# Substitutions in a minibinder against an Amycolatopsis heme peroxidase

The target is a heme peroxidase, or possibly one domain of it, from an unclassified Amycolatopsis.

Target sequence: MTTAPAVQKLVDAAGGLDIQPRARRWAHLPLCVLDAVFSINARYTSTIAVCDRYAKHQGLLTYLVDVADLATVAGDAAEQPVDELADLGHRLGPARLATDVLRNRGRTSTRGGVLKADAAVRYAEILAASDVHTLGDVTLLLADLPRLHAVESRLRTVPGNGQHDIRIGYLWMLAGTDEQVKPDRKVLRWLRQTLDHEVDVPNARQLLTDAAAALGCSPWELDNAIWRCGDTEHRS

Starting binder sequence: GEVEDVIAHYPDAYMTVELDEPNSYLVRKEDGTILRATLNEDQSEILSAEELSLEEAKELFEEAASESIFIDEDEFFE

A model of the two together, with the target as the first chain:
């Protein structure tokens, strides 16, 4: 059985990666949106605090779950649709949402940006208007690339989105299943360096899927390990 | 309380990055200046601000990137 040369290069390079099981997942799409927006240029502890405050304010009892337990727990917890974040933002306004609920007045990273709370509400509005309300809806979206591109074009209109879709790419990483990745710019850069040529998203997805199968991990686990490259397994 | 973010203290900044140290930030200004700023615990005051060379800023950015989820180096440094 022969593995394609590009896949074999990827498998060989992955020998240096710390591929870890996907440990935990936000159980609600609004938390994925908040995490994606508040994580840009921020320490993750700041982002977790924002998500925890939202979850507590909304009365979400089970909101960060171990992936291994997801199938046994998902039926017991009602998933909050992303519409609830949009509705909360409309009721309070972005300033009060940021100050009173999220306790984080961070702004997006470009000049003339908006509060991250404002950006998060706008992302929630676009997703809801695009008929993407829950994690399951994201799964369907990621499998439909023309529809995905249309939704992404709308998400890019949010002030302070920045270039290169970093925030949007991370959103898909948070909300997607183990089998459905959207490689972000960091991952595409790693692939380019490893393969010595540019790789577009459809080809990157196929390469990651094939390499993950050869490595015995999920595409998500491989994508995440590439994204985190250099964070773990240091010289110990 | 009065929770301020770092951008409120630097209206001419166009991008900030949280550093590993508490309440410490890289601040990229519109004119290209890069600062390392440290604020007090409730972010009401600037405790220190130090202009960095490009080399110093890239080193700190790399350290922050190892701890942060999504930092766009190309956008920060242009």
């Amino acid at each position: 059985m022969t593995t394609a040369p590009a896949v074999q290069k990827l498998v060989d390079a992955a020998g240096g990666l710390d591929i870890q099981p996907r440990a935990r997942r936000w159980a609600h799409l609004p938390l994925c949106v908040l995490d994606a927006v508040f994580s840009i240029n921020a320490r993750y502890t700041s982002t977790i605090a924002v998500c925890d405050r939202y979850a507590k304010h909304q009365g979400l009892l089970t909101y960060l779950v171990d992936v291994a337990d997801l199938a046994t727990v998902a039926g017991d917890a009602a998933e909050q649709p992303v519409d609830e974040l949009a509705d909360l933002g409309h009721r309070l306004g972005p300033a009060r949402l940021a100050t009173d609920v999220l306790r984080n007045r961070g702004r997006t990273s470009t000049r003339g940006g908006v509060l991250k709370a404002d950006a998060a509400v706008r992302y929630a509005e676009i997703l809801a208007a695009s008929d993407v309300h829950t994690l399951g809806d994201v799964t369907l979206l990621l499998a439909d690339l023309p529809r995905l591109h249309a939704v992404e074009s709308r998400l890019r209109t949010v002030p302070g989105n920045g270039q290169h879709d970093i925030r949007i790419g991370y959103l898909w990483m948070l909300a997607g299943t183990d089998e459905q990745v959207k490689p972000d710019r960091k991952v595409l850069r790693w692939l380019r360096q490893t393969l010595d040529h540019e790789v577009d998203v459809p080809n990157a997805r196929q390469l990651l899927t094939d390499a993950a199968a050869a490595l015995g991990c999920s595409p998500w686990e491989l994508d995440n390990a590439i994204w985190r490259c250099g964070d773990t397994e240091h010289r110990s | 309380g009065e929770v301020e973010d770092v951008i409120a203290h630097y209206p001419d900044a166009y991008m900030t990055v949280e550093l590993d140290e508490p309440n410490s930030y890289l601040v990229r200004k519109e004119d290209g200046t890069i600062l390392r700023a440290t604020l007090n615990e409730d972010q009401s005051e600037i405790l220190s601000a130090e202009e960095l060379s490009l080399e110093e800023a890239k080193e700190l950015f790399e350290e922050a990137a190892s701890e942060s989820i999504f930092i766009d180096e190309d956008e920060f440094f242009e």

All structures and binding effects described here are predicted by computation, not measured.

Trial 1. The binder substitutions p.Gln43Arg and p.Ser68Ala underperform in silico against the starting design, which remains the template, the best design so far. Binder Gln43 has no stable target contact, whereas loop residue Ser68 hydrogen-bonds to the backbone of target Ala42. Alanine lacks the hydroxyl for that bond, a possible cause, but the variant cannot be placed reliably on the target.

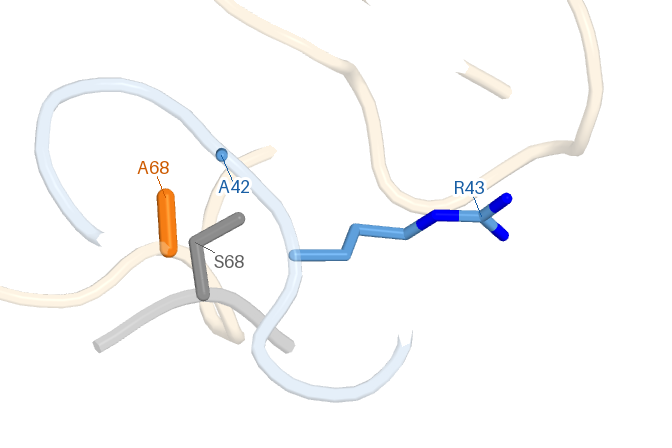
The p.Ser68Ala site with target Ala42 and Arg43, showing the old side chain in gray, the new in orange and target residues in blue. Each close-up shows one of several predicted models, with close polar atoms joined by dashes; only those that persist from model to model count as bonds in the text.

Trial 2. With p.Ile69Val and p.Phe70Ile, the modelled interface improves, and this variant becomes the template. Both loop residues stay against target Tyr170 and Trp227. Binder Val69 keeps target Tyr44 but cedes Ser39 to binder Ile70, which retains the contact with target Ile40 and the backbone hydrogen bond to Asn41. Smaller branched side chains may fit this largely hydrophobic patch better.

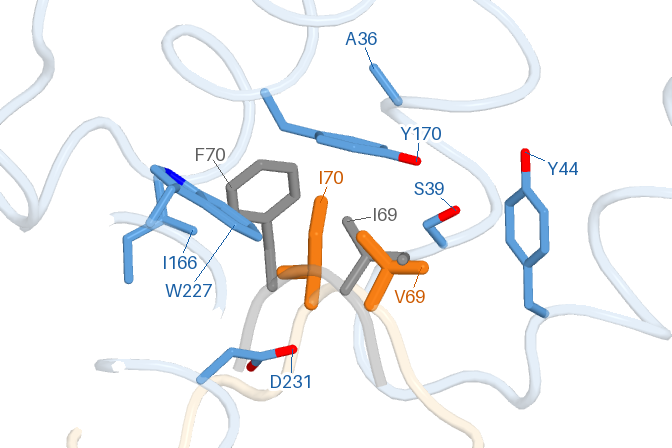
The p.Ile69Val and p.Phe70Ile sites with target Ser39, Tyr44, Ile166, Tyr170 and Trp227.

Trial 3. The variant carrying p.Tyr14Lys and p.Ile71Leu is predicted to bind more tightly and replaces the template. In the binder's first strand, Lys14 loses the tyrosine's hydrogen bonds to target Thr110 and only grazes Arg111. Binder Leu71, however, rests against target Asn41, while Asp72 gains a hydrogen bond to Asn41 and Ile70 reaches target Ile166. The loop's gains may outweigh the strand's losses.

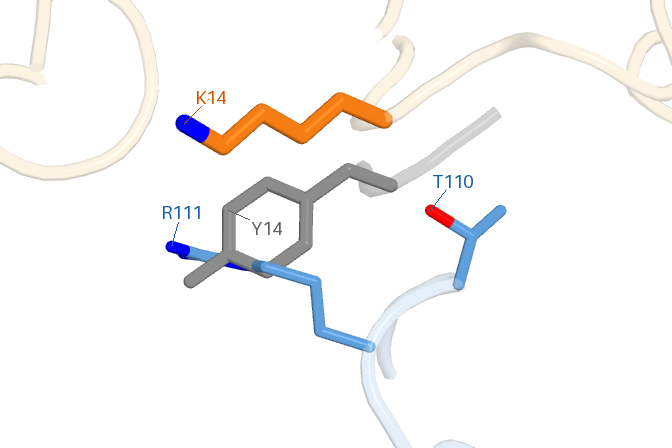
The p.Tyr14Lys site with target Thr110 and Arg111.

Trial 4. Together, p.Val3Ser, p.Ala65Tyr and p.Ser68Gln underperform heavily in silico. In the template, binder Val3 only brushes target Arg103 to Arg105, and helical Ala65 brushes target Arg235. Replacing Ser68 again removes the hydroxyl next to target Ala42, but with no dependable binding arrangement for the variant, the cause stays uncertain.

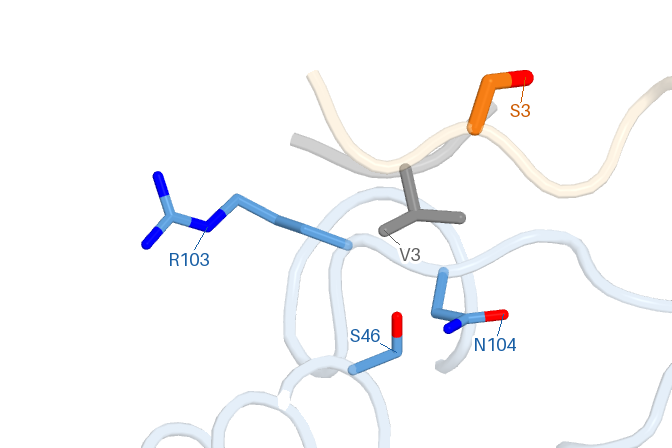
The p.Val3Ser site with target Ser46, Arg103 and Asn104.

Trial 5. Introducing p.Ile7Asp and p.Ser68Phe makes the modelled interface deteriorate, so the template stands. Binder Asp7 keeps the contact with target Arg107 and adds a hydrogen bond to its backbone. Binder Phe68 lies against target Asn41 and Ala42 without the serine's hydrogen bond, and Leu71 loses Asn41. The ring may disturb the loop more than the aspartate helps.

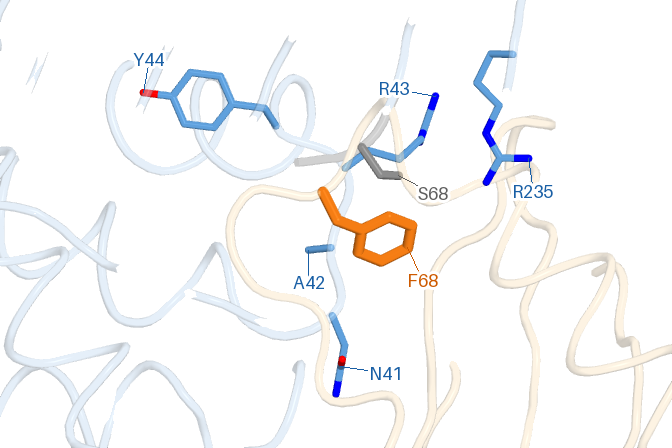
The p.Ser68Phe site with target Asn41, Ala42, Arg43 and Tyr44.

Trial 6. A binder with p.Gly1Glu, p.Glu21Asp and p.Leu71Lys is predicted to bind more weakly and is set aside. Its Glu1 newly reaches target Arg103, and position 21 stays marginal to target Arg43. Binder Lys71 largely gives up the leucine's contact with target Asn41, and Asp72 loses its hydrogen bond there. A long, charged side chain may unsettle this loop.

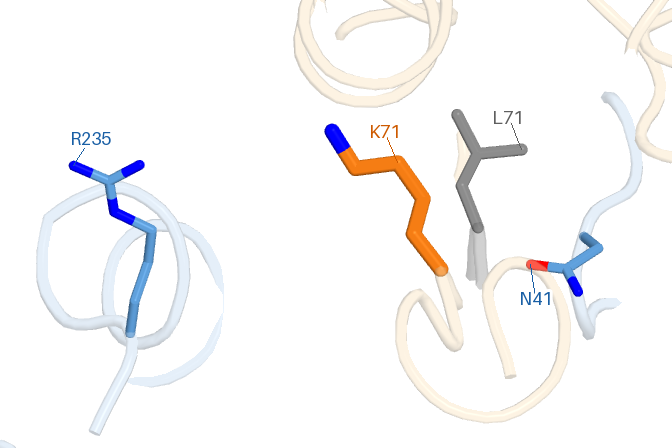
The p.Leu71Lys site with target Asn41 and Arg235.

Trial 7. Under p.Ser68Tyr and p.Ile70Phe, the modelled interface deteriorates sharply. Binder Tyr68 trades the hydrogen bond to target Ala42 for packing along Asn41 to Arg43. Binder Phe70 keeps the isoleucine's partners, but neighbouring Leu71 and Asp72 both lose target Asn41. The aromatic rings may crowd the loop.

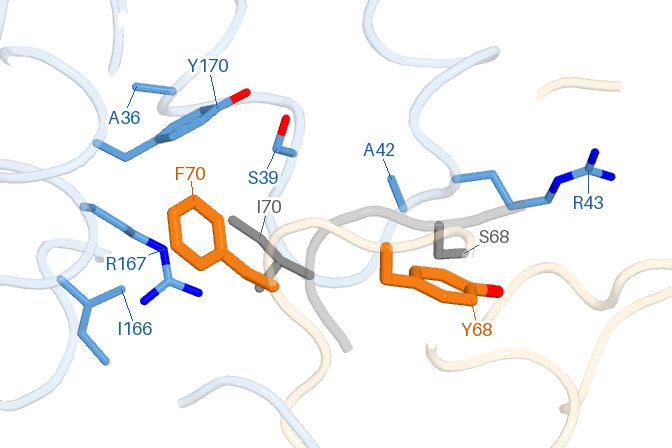
The p.Ser68Tyr and p.Ile70Phe sites with target Ser39, Ala42, Arg43, Ile166 and Tyr170.

Trial 8. The pair p.Ala65Glu and p.Glu75Asp underperforms the template in silico. Binder Glu65, in the first helix, forms salt bridges with target Arg185 and Arg189, which the alanine does not reach. Position 75 goes from no stable contact to skimming target Arg167. The new charge pairs bring no net benefit, perhaps because binder Asp72 loses its hydrogen bond to target Asn41.

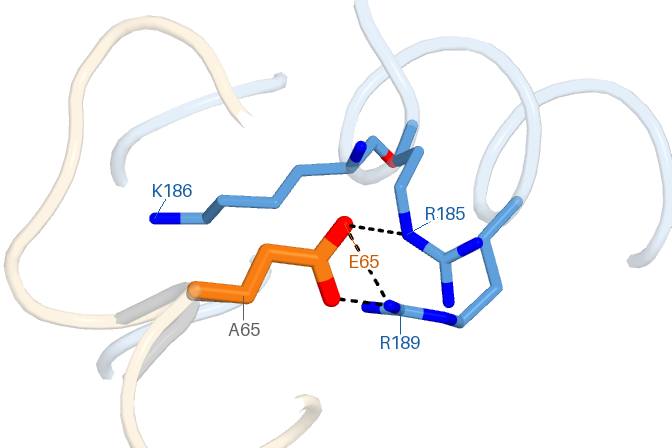
The p.Ala65Glu site with target Arg185, Lys186 and Arg189, with the old binder overlaid on the new model.

Trial 9. With p.Glu18Asn and p.Ala65Pro, the binder is predicted to bind far more weakly. In the template, strand residue Glu18 pairs backbones with target Asn41 and hydrogen-bonds to Ser46 and the Arg43 backbone. Asparagine is shorter and uncharged, and proline may distort the binder's helix. Either could matter, since the variant has no trustworthy placement.

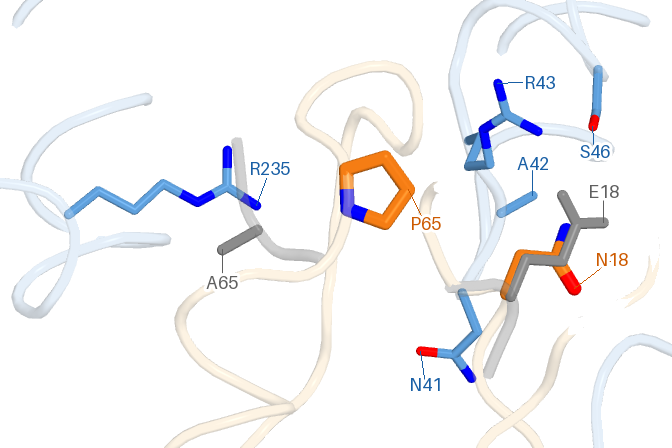
The p.Glu18Asn and p.Ala65Pro sites overlaid on the earlier model, with target Asn41, Arg43, Ser46 and Arg235.

Trial 10. Combining p.Ile70Phe with p.Glu75Asp underperforms by a wide margin in silico. Binder Phe70 adds target Trp227 to its contacts but loses the backbone hydrogen bond to Asn41, and binder Val17 and Asp72 also lose interactions with Asn41. Binder Asp75 only skirts target Asn161 and Gln163. The ring may push the loop away from its backbone partner.

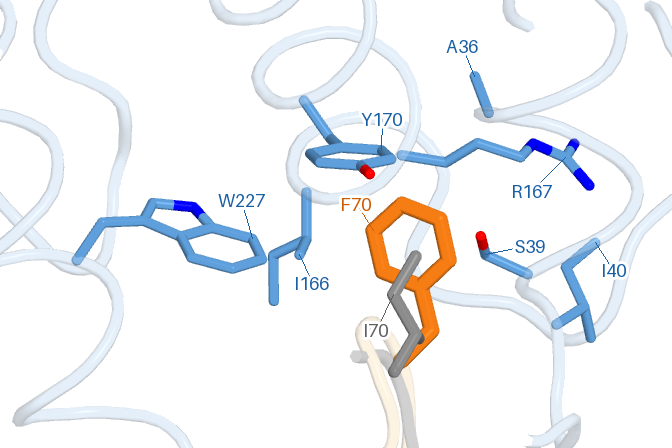
The p.Ile70Phe site with target Ser39, Ile40, Ile166, Tyr170 and Trp227.

Trial 11. The set p.Ile7Tyr, p.Ala8Gly and p.Val17Lys outperforms in silico and becomes the template. Where the isoleucine meets only target Arg107, binder Tyr7 extends along Arg105, Gly106 and Arg107, plausibly because a flat ring suits this arginine-rich loop. Binder Gly8 makes little contact, Lys17 keeps target Asn41, and Lys14 and Met15 gain target Thr110. No substitution can be credited alone.

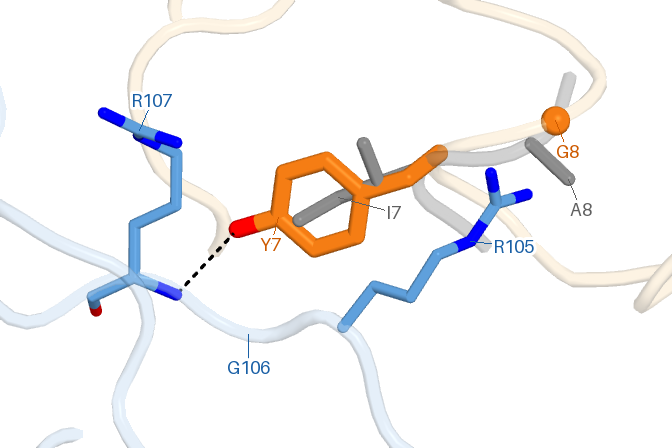
The p.Ile7Tyr and p.Ala8Gly sites with target Arg105, Gly106 and Arg107, with the old binder overlaid on the new model.

Trial 12. Applied to this template, p.Ile70Phe and p.Glu75Asp cause the modelled interface to deteriorate markedly. Binder Phe70 again forfeits the backbone hydrogen bond to target Asn41. The template's Glu75, in the second helix, now engages target Ser109, Thr110 and Gly162. The shorter Asp75 loses Gly162 and the backbone pairing with Thr110, so both substitutions may contribute.

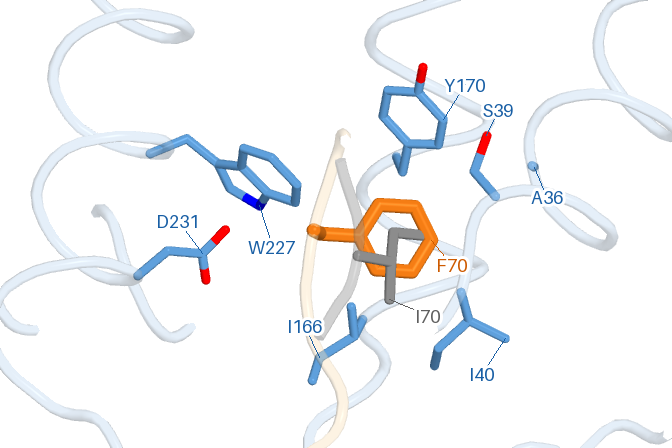
The p.Ile70Phe site with target Ser39, Ile40, Ile166, Tyr170 and Trp227.

Trial 13. A variant with p.Glu67Gly, p.Glu75Lys and p.Phe76Leu is predicted to bind much more weakly. Binder Gly67 keeps its backbone bond to target Tyr44 but has no side chain to lay against Arg43. Binder Lys75 and Leu76 lose their hydrogen bonds to target Thr110, and the binder shifts position. Removing acidic residues and adding a lysine probably suits this arginine-rich surface poorly.

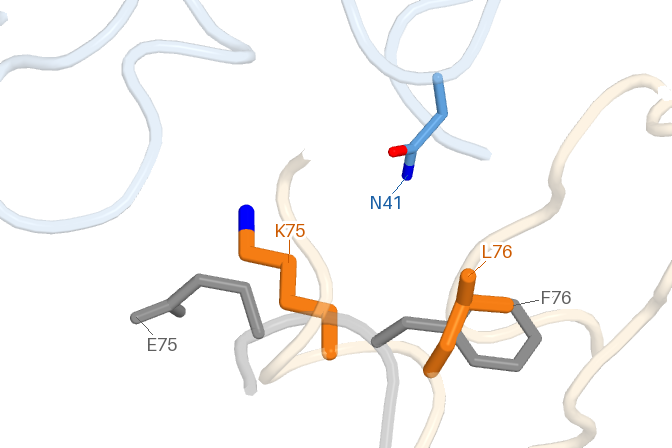
The p.Glu75Lys and p.Phe76Leu sites with target Asn41, with the old binder overlaid on the new model.

Trial 14. With p.Ile70Glu and p.Glu75Asp, the design underperforms in silico. Binder Glu70 leaves the hydrophobic patch for target Arg185, as expected of a charge that is costly to bury. The binder shifts, Ser68 and Val69 lose target Ala42 and Tyr44, and Asp75 again loses Gly162. The contacts do not explain why the setback is smaller than with Phe70 in trial 12.

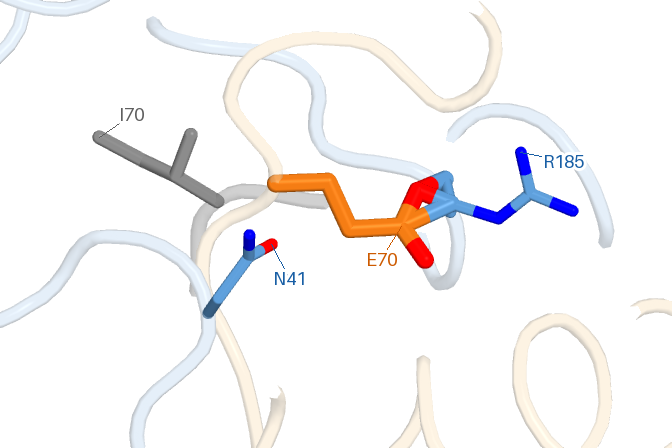
The p.Ile70Glu site with target Asn41 and Arg185, with the old binder overlaid on the new model.

Trial 15. After p.Leu71Thr and p.Glu78Ala, the modelled interface improves, and both are carried forward. Binder position 71 stays at the fringe of target Asn41, while the terminal Ala78 settles against target Arg111, which the glutamate only brushes. Binder Asp72 gains target Ile40, and Glu75 exchanges its backbone pairing with Thr110 for hydrogen bonds to the backbones of target Thr110 and Arg111. Smaller side chains may let their neighbours sit more closely.

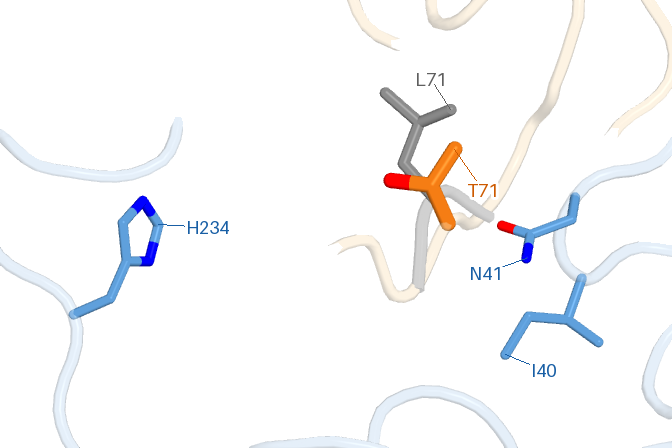
The p.Leu71Thr site with target Ile40, Asn41 and His234.

Trial 16. The substitutions p.Ala13Lys and p.Lys14Gln underperform severely in silico. Binder position 13 stays peripheral, and Gln14 gives up the lysine's contact with target Thr110. Binder Asp5 also loses its salt bridge to target Arg105, and Tyr7 loses Arg105 and Gly106. The effect appears to spread along the binder's N-terminal loop.

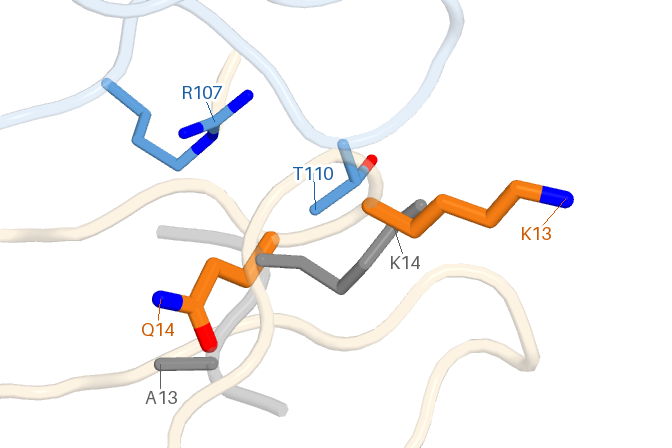
The p.Ala13Lys and p.Lys14Gln sites with target Arg107 and Thr110.

Trial 17. Carrying p.Lys14Asp and p.Glu18Gln, the binder is predicted to bind far more weakly. Its Asp14 gains a backbone hydrogen bond to target Thr110, and Gln18 keeps the glutamate's contacts, so local contacts do not explain the result. Possible causes are the lost charge beside target Arg43 and binder Tyr7's loosened hold on target Arg105 and Arg107.

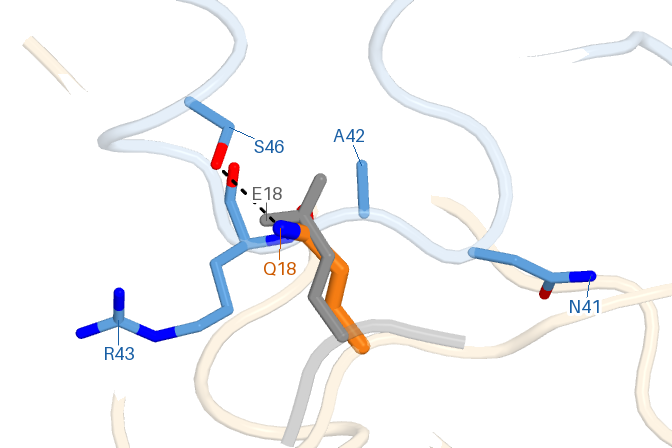
The p.Glu18Gln site with target Asn41, Ala42, Arg43 and Ser46.

Trial 18. With p.Tyr7Ala and p.Ala78His, the modelled interface deteriorates greatly, and the template is kept. Binder Ala7 retains target Arg105 but loses Gly106 and Arg107, including the hydrogen bond to the Arg107 backbone. Binder His78 makes only glancing contact with target Arg111, and Glu75 loses the bonds gained in trial 15. Both ends of the binder seem to loosen.

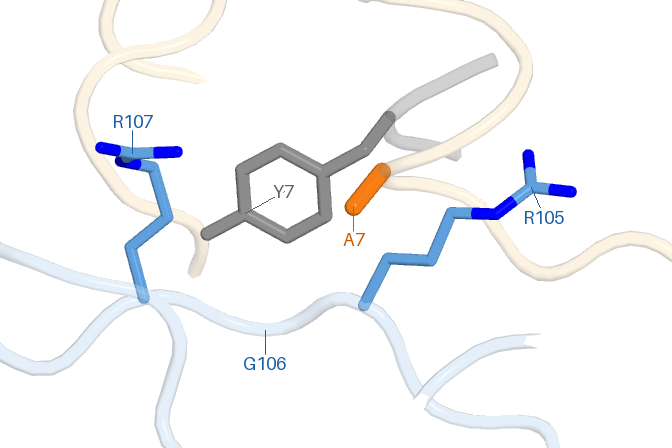
The p.Tyr7Ala site with target Arg105, Gly106 and Arg107.

The best design is the template from trial 15. It far outperforms the start in silico, and its interface is predicted with confidence. Relative to the start, it carries p.Ile7Tyr, p.Ala8Gly, p.Tyr14Lys, p.Val17Lys, p.Ile69Val, p.Phe70Ile, p.Ile71Thr and p.Glu78Ala.

Final binder sequence: GEVEDVYGHYPDAKMTKELDEPNSYLVRKEDGTILRATLNEDQSEILSAEELSLEEAKELFEEAASESVITDEDEFFA

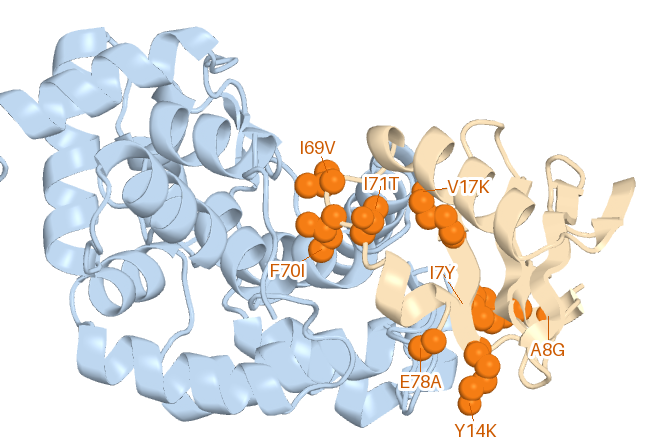
The final complex, with the target in pale blue, the binder in pale orange and side chains that differ from the start as orange spheres.

Because every trial combines substitutions, preferences at single positions are inferences. The predictions favor compact, branched hydrophobic residues, binder Val69 and Ile70, on the patch formed by target Ile40, Tyr44, Ile166, Tyr170 and Trp227. Beside it, they favor hydrogen bonding to target Asn41 through Ser46, with an acidic Glu18 and a small, hydroxyl-bearing Ser68 in the binder, supported by backbone bonds from its positions 67, 70 and 72.

Along the target loop from Arg103 to Arg111, they favor an aromatic Tyr7 and an acidic Asp5 near the binder's N-terminus, Lys14 against target Thr110, and a long, acidic Glu75 with a small Ala78 at the C-terminus. They disfavor phenylalanine or glutamate at binder position 70, lysine at 71, and every replacement tried for Glu18, Ser68 and Glu75. Added contacts or salt bridges tend not to pay in these models when the hold on target Asn41 or the Arg105 loop weakens.